Designing a nanobody against the core-binding domain of a tyrosine recombinase

The target is the core-binding domain of the tyrosine recombinase EUBREC_2677 from Agathobacter rectalis. The site is a helical surface in its N-terminal half, where hydrophobic side chains lie among charged and polar ones. All structures and binding outcomes here are computed predictions, and none has been measured in the laboratory.

Target sequence: NNLQTHISSYLEYCLAQKRLDEKTIKAYRIDLIQFYNEISISDPCKIASYDLEKYIEKMHLKYKPKSVRRKIASIKAFFHYLE

Starting nanobody: QVQLQESGGGLVQAGGSLRLSCAASGGTSSIYNMAWFRQAPGKAREFAAGIFVRLGITDYEDSVKGRFTISRDNAKNTMYLQMNSLKPEDTAVYYCAAAVNLKSVTLAPLGDYDYWGKGTQVTVSS

Modelled complex:
Amino acid sequence: NNLQTHISSYLEYCLAQKRLDEKTIKAYRIDLIQFYNEISISDPCKIASYDLEKYIEKMHLKYKPKSVRRKIASIKAFFHYLE
Amino acid sequence: QVQLQESGGGLVQAGGSLRLSCAASGGTSSIYNMAWFRQAPGKAREFAAGIFVRLGITDYEDSVKGRFTISRDNAKNTMYLQMNSLKPEDTAVYYCAAAVNLKSVTLAPLGDYDYWGKGTQVTVSS
Repeated sequence: NNLQTHISSYLEYCLAQKRLDEKTIKAYRIDLIQFYNEISISDPCKIASYDLEKYIEKMHLKYKPKSVRRKIASIKAFFHYLE
Repeated sequence: QVQLQESGGGLVQAGGSLRLSCAASGGTSSIYNMAWFRQAPGKAREFAAGIFVRLGITDYEDSVKGRFTISRDNAKNTMYLQMNSLKPEDTAVYYCAAAVNLKSVTLAPLGDYDYWGKGTQVTVSS
């Protein structure tokens, strides 16, 4: 729930403040929802570097390298927003 | 609990227009997605149009693109479906749906919606 709420707020920020286009917002949303569904930690403050490394390892098993790179970028930008 | 009430259905001639409304009440601040589904006689309930509520980003089933426009008035917690250039094939019961969880990457999966209205009949005559 906490992570879910923060993802929603971040995407609103991307639309309203960063003025990103809808295609970019939809891509970020896909990446962040997939991340949200895979990670079992609901409080973003409790997600450590180790948790992200393990997620990235899982993504490399499922997706092509360019897709993983995009997903990493989406996640990094999201956590930068939370800082 | 979210409650949804549709209105605006009716009988219209082919080529005509209708505007459907879906008024939401209850815990509406928890709604992430809303959509219109439709069910023609003898067919499954199918996605027609949807909106990521807080983003205002919309998506449409291919057969309605360019003819239907979904919008939302956040102050009134009301979603609208403007239906133009109506065809007999658009005849269906139209259902409003709302999701309170961030479950799906898209708007189309019927199973991702938690709350449903009772539906409103749209009949398009030739």

Residues are numbered sequentially along each chain, not by an antibody scheme. At the start, the binder's CDR1 places Tyr32 against target Gln4 and Ser8, hydrogen bonding to Gln4. In CDR2, Phe52 lies against target Arg29, while Arg54, Leu55 and Ile57 cover a stretch from target Leu11 to Lys26. CDR3 reaches target Gln4, Ile7, Arg29, Ile30 and Ile33 through Leu102, Ser104 and Val105.

Each step mutates the best design so far, called the parent. Mutations always refer to the binder.

Step 1. F52Y, in CDR2, is predicted to improve binding. Tyrosine rests against target Arg29 as phenylalanine did, and an aromatic face is a good partner for arginine's flat, charged group. The added hydroxyl may suit these polar surroundings, although no new hydrogen bond explains the gain. This design becomes the parent.

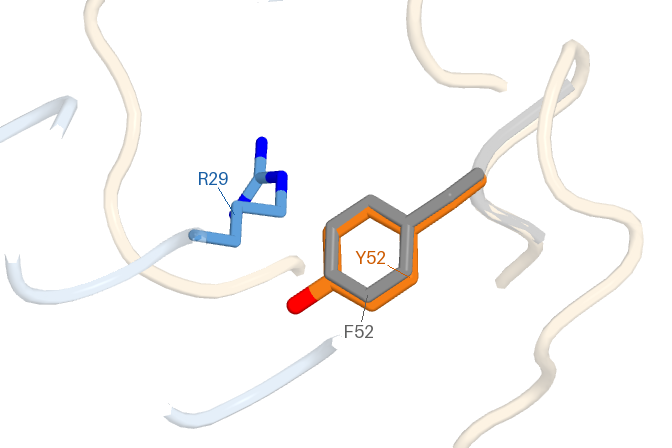
F52Y beside target Arg29, with the old side chain gray, the new one orange and target residues blue. Throughout, dashed lines are the polar contacts of just the one model drawn; some don't hold up in repeat predictions, and the text doesn't count them.

Step 2. K103Q/V105P, both in CDR3, is inferior by the score. Gln103 keeps the backbone hydrogen bond to target Asn37. Pro105 keeps its own to target Arg29 and still touches Ile30, but lacks valine's contact with Ile33. Less hydrophobic packing or the loss of lysine's charge could be responsible. The parent stays.

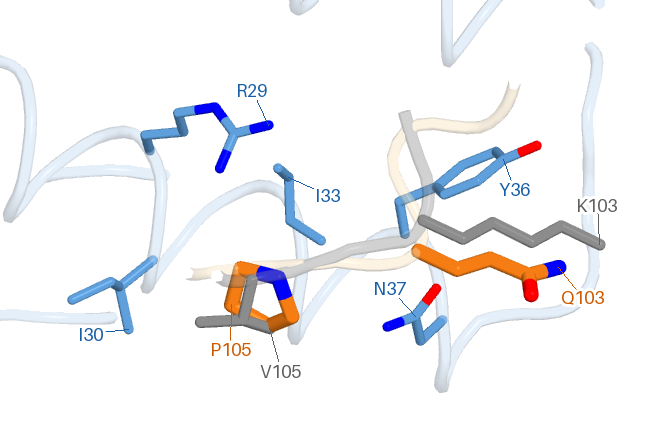
K103Q/V105P with target Arg29, Ile30, Ile33, Tyr36 and Asn37.

Step 3. Y52N brings a large predicted loss. The model can no longer place the binder with confidence, so there are no new contacts to inspect. Asparagine is short and polar, and probably cannot replace the broad ring lying against target Arg29. Tyr52 is kept.

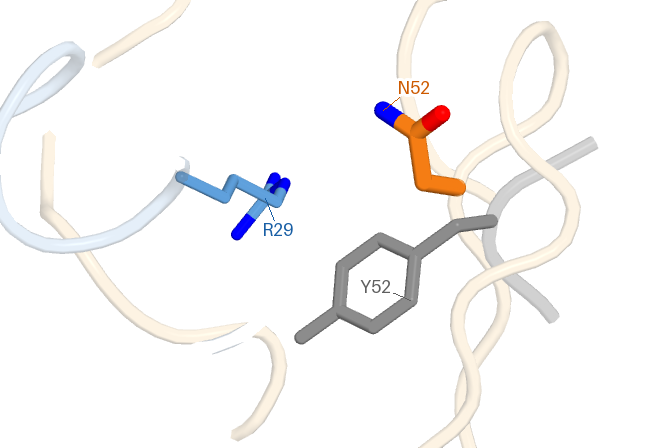
Y52N beside target Arg29.

Step 4. With Y32F, in CDR1, the modelled interaction gets weaker. Both rings lie against target Gln4 and Ser8, so the contacts do not explain the difference. Tyrosine's hydroxyl may be better suited to these polar neighbors, even though the starting design's hydrogen bond to Gln4 is not seen in this parent. Tyr32 remains.

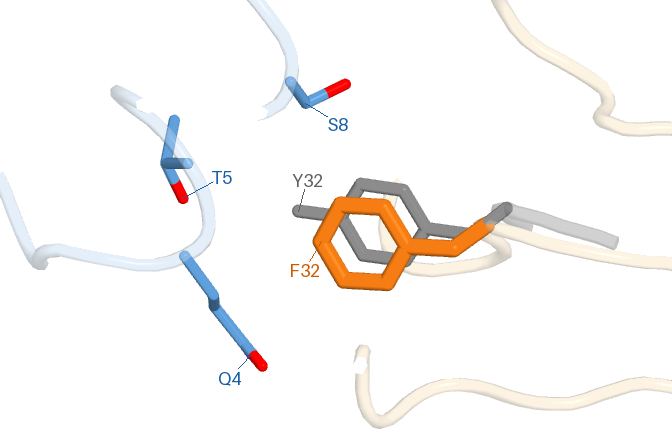
Y32F with target Gln4, Thr5 and Ser8.

Step 5. K103Q/P109K, in CDR3, is predicted to impair binding. The backbone bond from position 103 to target Asn37 survives, and neither residue at 109 touches the target consistently, so the contacts offer no cause. K103Q has now appeared in two losses, but never alone, and replacing Pro109 could equally have loosened the loop. Neither mutation is kept.

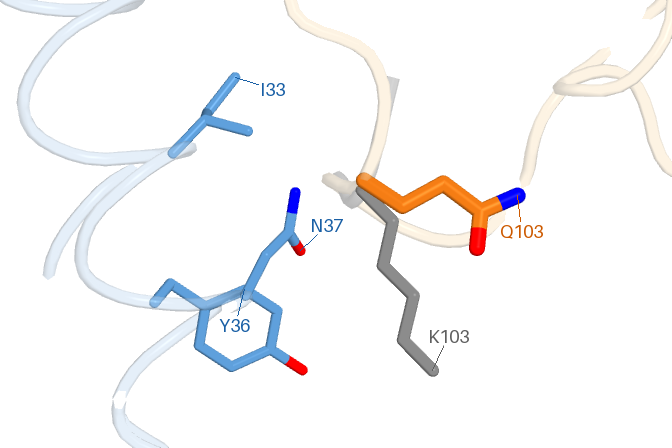
K103Q with target Ile33, Tyr36 and Asn37.

Step 6. Y52W/L102N, spanning CDR2 and CDR3, is inferior by the score. Trp52 still covers target Arg29. Asn102 retains leucine's contacts with target Gln4 and adds a hydrogen bond to Arg29, but gives up Ile7 and Ile33. Elsewhere, binder Tyr32 leaves Gln4 and Ser8, and Val105 loses its bond to Arg29, while Leu55 picks up target Ile25 and Val105 picks up Gln34. A polar amide is plausibly a poor partner for the isoleucines, though the larger ring may also disturb the fit. The parent is unchanged.

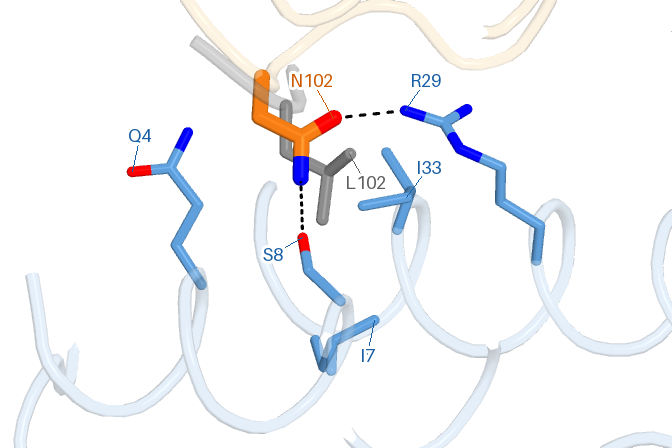
L102N with target Gln4, Ile7, Ser8, Arg29 and Ile33.

Step 7. L55A, in CDR2, is predicted to diminish binding sharply. In the parent, leucine nestles against target Leu11, Glu12 and Leu15; with alanine, no reliable binding position emerges. A methyl group is presumably too small to cover this largely hydrophobic patch. Leu55 stays.

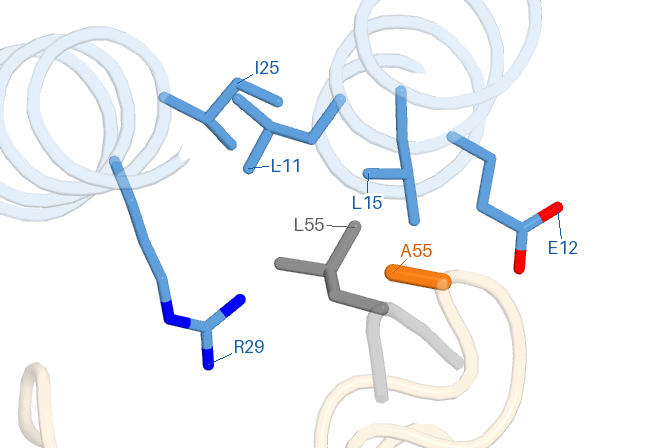
L55A with target Leu11, Glu12, Leu15, Ile25 and Arg29.

Step 8. R54T/I57Y, both in CDR2, is far inferior by the score. Arg54 had lain against target Glu12, and Ile57 against Glu22, Ile25 and Lys26, but the variant's placement is uncertain. Threonine removes a long, positive side chain beside an acid, and tyrosine may crowd the space isoleucine filled. Either could explain the result, and both are discarded.

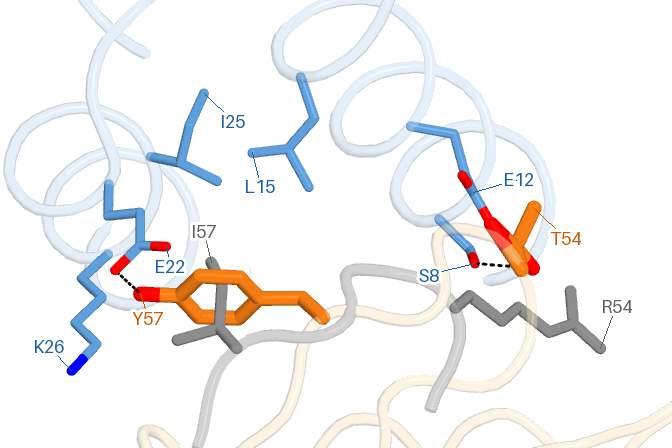
R54T/I57Y with target Ser8, Glu12, Leu15, Glu22, Ile25 and Lys26.

Step 9. I57L/V100T, in CDR2 and CDR3, leaves predicted binding about the same. Leu57 meets target Glu22, Ile25 and Lys26 just as isoleucine did, and the backbone of binder Thr58 gains a hydrogen bond to Lys26. Thr100 loses valine's marginal contact with target Gln4. A similarly sized aliphatic side chain seems acceptable at 57, but with no clear gain the parent stands.

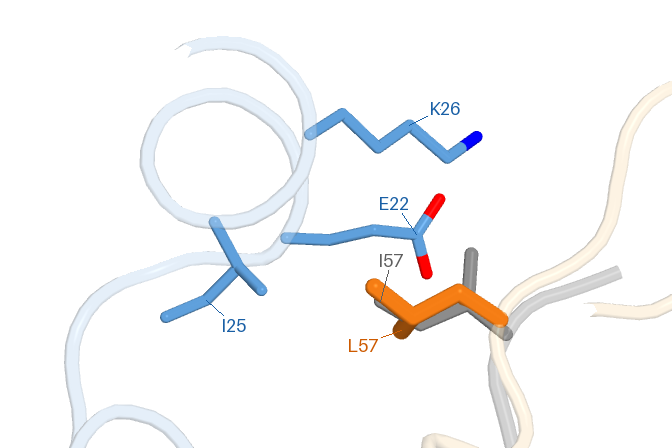
I57L with target Glu22, Ile25 and Lys26.

Step 10. N33D/V105P, in CDR1 and CDR3, yields a predicted gain. Asn33 only grazed target Arg29, whereas Asp33 forms a salt bridge with it. Pro105 preserves the backbone bond to Arg29 and, unlike in step 2, packs against both target Ile30 and Ile33. Binder Ile57 loses touch with target Lys26, and Leu102 with Ile7. The new charge pair is an attractive explanation, but neither mutation is tested alone. Both enter the new parent.

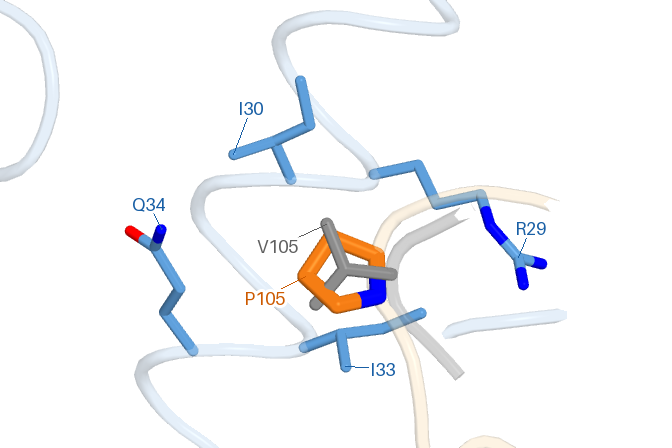
V105P with target Arg29, Ile30, Ile33 and Gln34.

Step 11. With Y52K/S104Y, in CDR2 and CDR3, the modelled interaction gets much weaker. The binder adopts a different pose. Tyr52 had rested on target Lys26 and Arg29, but Lys52 finds no stable partner, perhaps because like charges repel. Ser104 had bonded through its backbone to Arg29; Tyr104 instead lies on target Gln4 and makes a backbone bond to Ser8. Its bulk may also contribute to the shift. The parent is retained.

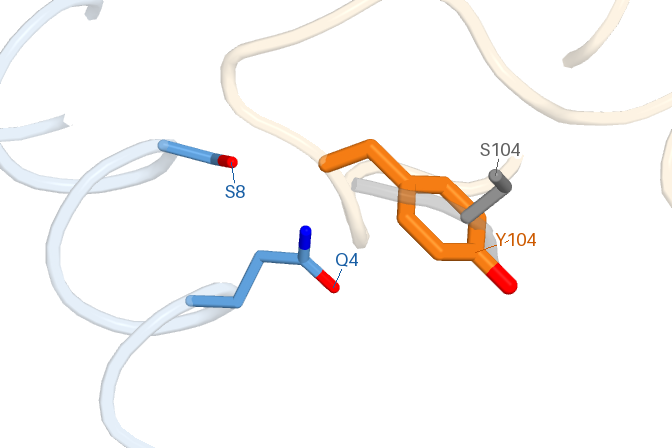
S104Y with target Gln4 and Ser8, the old binder laid onto the new pose.

Step 12. T106A, in CDR3, is predicted to impair binding. Both residues merely brush target Arg29. Nearby, however, binder Ser104 loses its backbone bond to Arg29, while Tyr32 gains a hydrogen bond to target Gln4. Threonine may therefore help hold the loop in shape. Thr106 is kept.

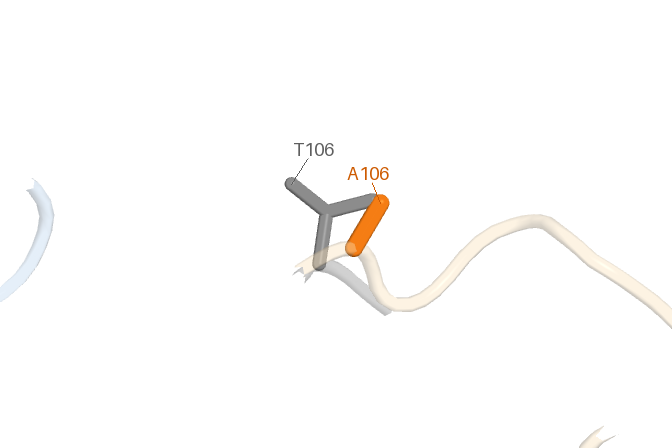
T106A, with no target residue close enough to be drawn.

Step 13. A108D/L110P, in CDR3, produces a large predicted loss. Neither original residue has a lasting contact with the target, yet the variant cannot be positioned confidently. A new charge or proline's restricted backbone might distort the loop that presents binder residues 102 to 105. Both mutations are dropped.

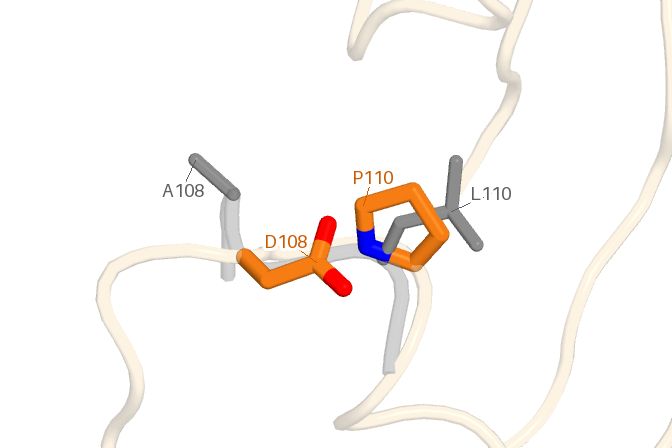
A108D/L110P laid onto the parent's pose, with no target residue close enough to be drawn.

Step 14. Y113W/D114Q, in CDR3, is predicted to boost binding. Neither position engages the target steadily, before or after. The differences lie elsewhere: binder Tyr32 hydrogen bonds to target Gln4, Ile57 regains Lys26, and the Thr58 backbone bonds to Lys26. The effect appears indirect, perhaps through the way CDR3 settles against the rest of the nanobody, and cannot be assigned to one mutation. This design becomes the parent.

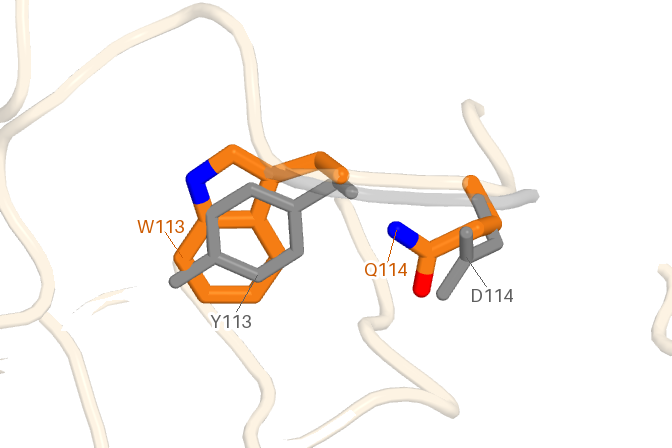
Y113W/D114Q, with no target residue close enough to be drawn.

Step 15. D33L/I57F, in CDR1 and CDR2, is far inferior by the score. Leu33 cannot make the salt bridge to target Arg29. Phe57 keeps target Ile25 but trades Glu22 and Lys26 for Leu15 and Arg29. Binder Thr58 loses its bond to Lys26, Asp59 its salt bridge to Lys26, and Tyr32 its bond to Gln4. Binder Tyr52 gains a hydrogen bond to Arg29 and contact with target Ile33, and Leu55 reaches Leu15, but these apparently do not make up for the lost polar pairings. The parent stays.

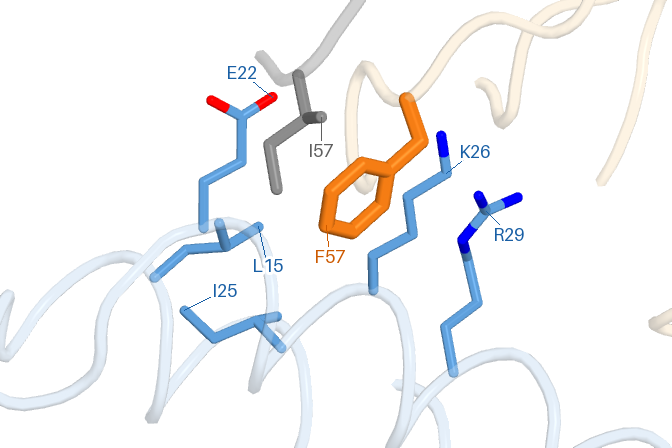
I57F with target Leu15, Glu22, Ile25, Lys26 and Arg29.

Step 16. P105K, in CDR3, gives a predicted loss. Lysine keeps the backbone bond to target Arg29 and the contact with Ile30, but not that with Ile33. Binder Thr106 also leaves Ile30, and Thr58 loses its bond to target Lys26. A flexible, charged chain probably fits the isoleucine patch less well than a compact, nonpolar ring. Pro105 remains.

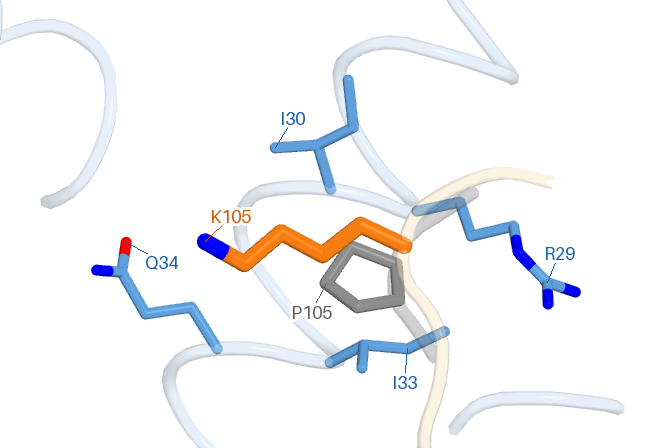
P105K with target Arg29, Ile30, Ile33 and Gln34.

Step 17. Y52R is predicted to diminish binding greatly. The ring against target Lys26 and Arg29 is gone, and the model finds no dependable arrangement of the complex. Arginine probably suffers from both the missing aromatic surface and repulsion by these basic residues. Tyr52 is kept.

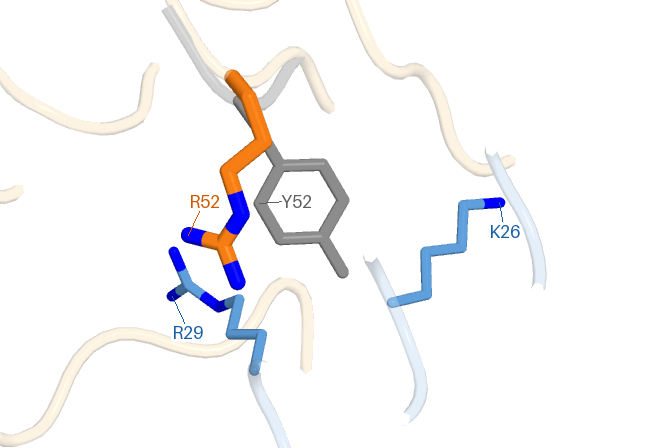
Y52R laid onto the parent's pose, with target Lys26 and Arg29.

The best design is the one from step 14, carrying N33D/F52Y/V105P/Y113W/D114Q. It is far superior to the start by the score, and its interface is predicted with confidence.

Final nanobody: QVQLQESGGGLVQAGGSLRLSCAASGGTSSIYDMAWFRQAPGKAREFAAGIYVRLGITDYEDSVKGRFTISRDNAKNTMYLQMNSLKPEDTAVYYCAAAVNLKSPTLAPLGDWQYWGKGTQVTVSS

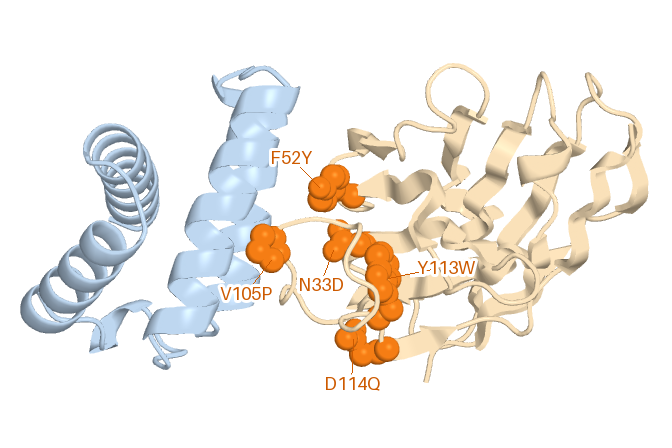
The final complex, with the target pale blue, the binder pale orange and side chains that differ from the start as orange spheres.

The predictions favor a binder organized around target Arg29 and Lys26. An uncharged aromatic ring at binder position 52 covers both, with tyrosine the best tried. Binder Asp33 pairs with Arg29 and Asp59 with Lys26, supported by backbone hydrogen bonds from Ser104 and Pro105 to Arg29 and from Thr58 to Lys26.

Around this center, the favored designs match hydrophobic patches with aliphatic side chains: binder Leu55 at target Leu11, isoleucine or leucine at 57 against Ile25, Leu102 at Ile7 and Ile33, and proline or valine at 105 against Ile30 and Ile33. On the polar margins, they keep binder Tyr32 at target Gln4 and Ser8, Arg54 beside Glu12, and the Lys103 backbone at Asn37.

The predictions disfavor a small polar or positive residue at 52, alanine at 55 or 106, lysine at 105, and removal of the Tyr32 hydroxyl. Aromatics at 57 or 104 and asparagine at 102 are also suspect, though seen only in paired mutations. Finally, CDR3 positions away from the target deserve care, since mutations there can move predicted binding in either direction.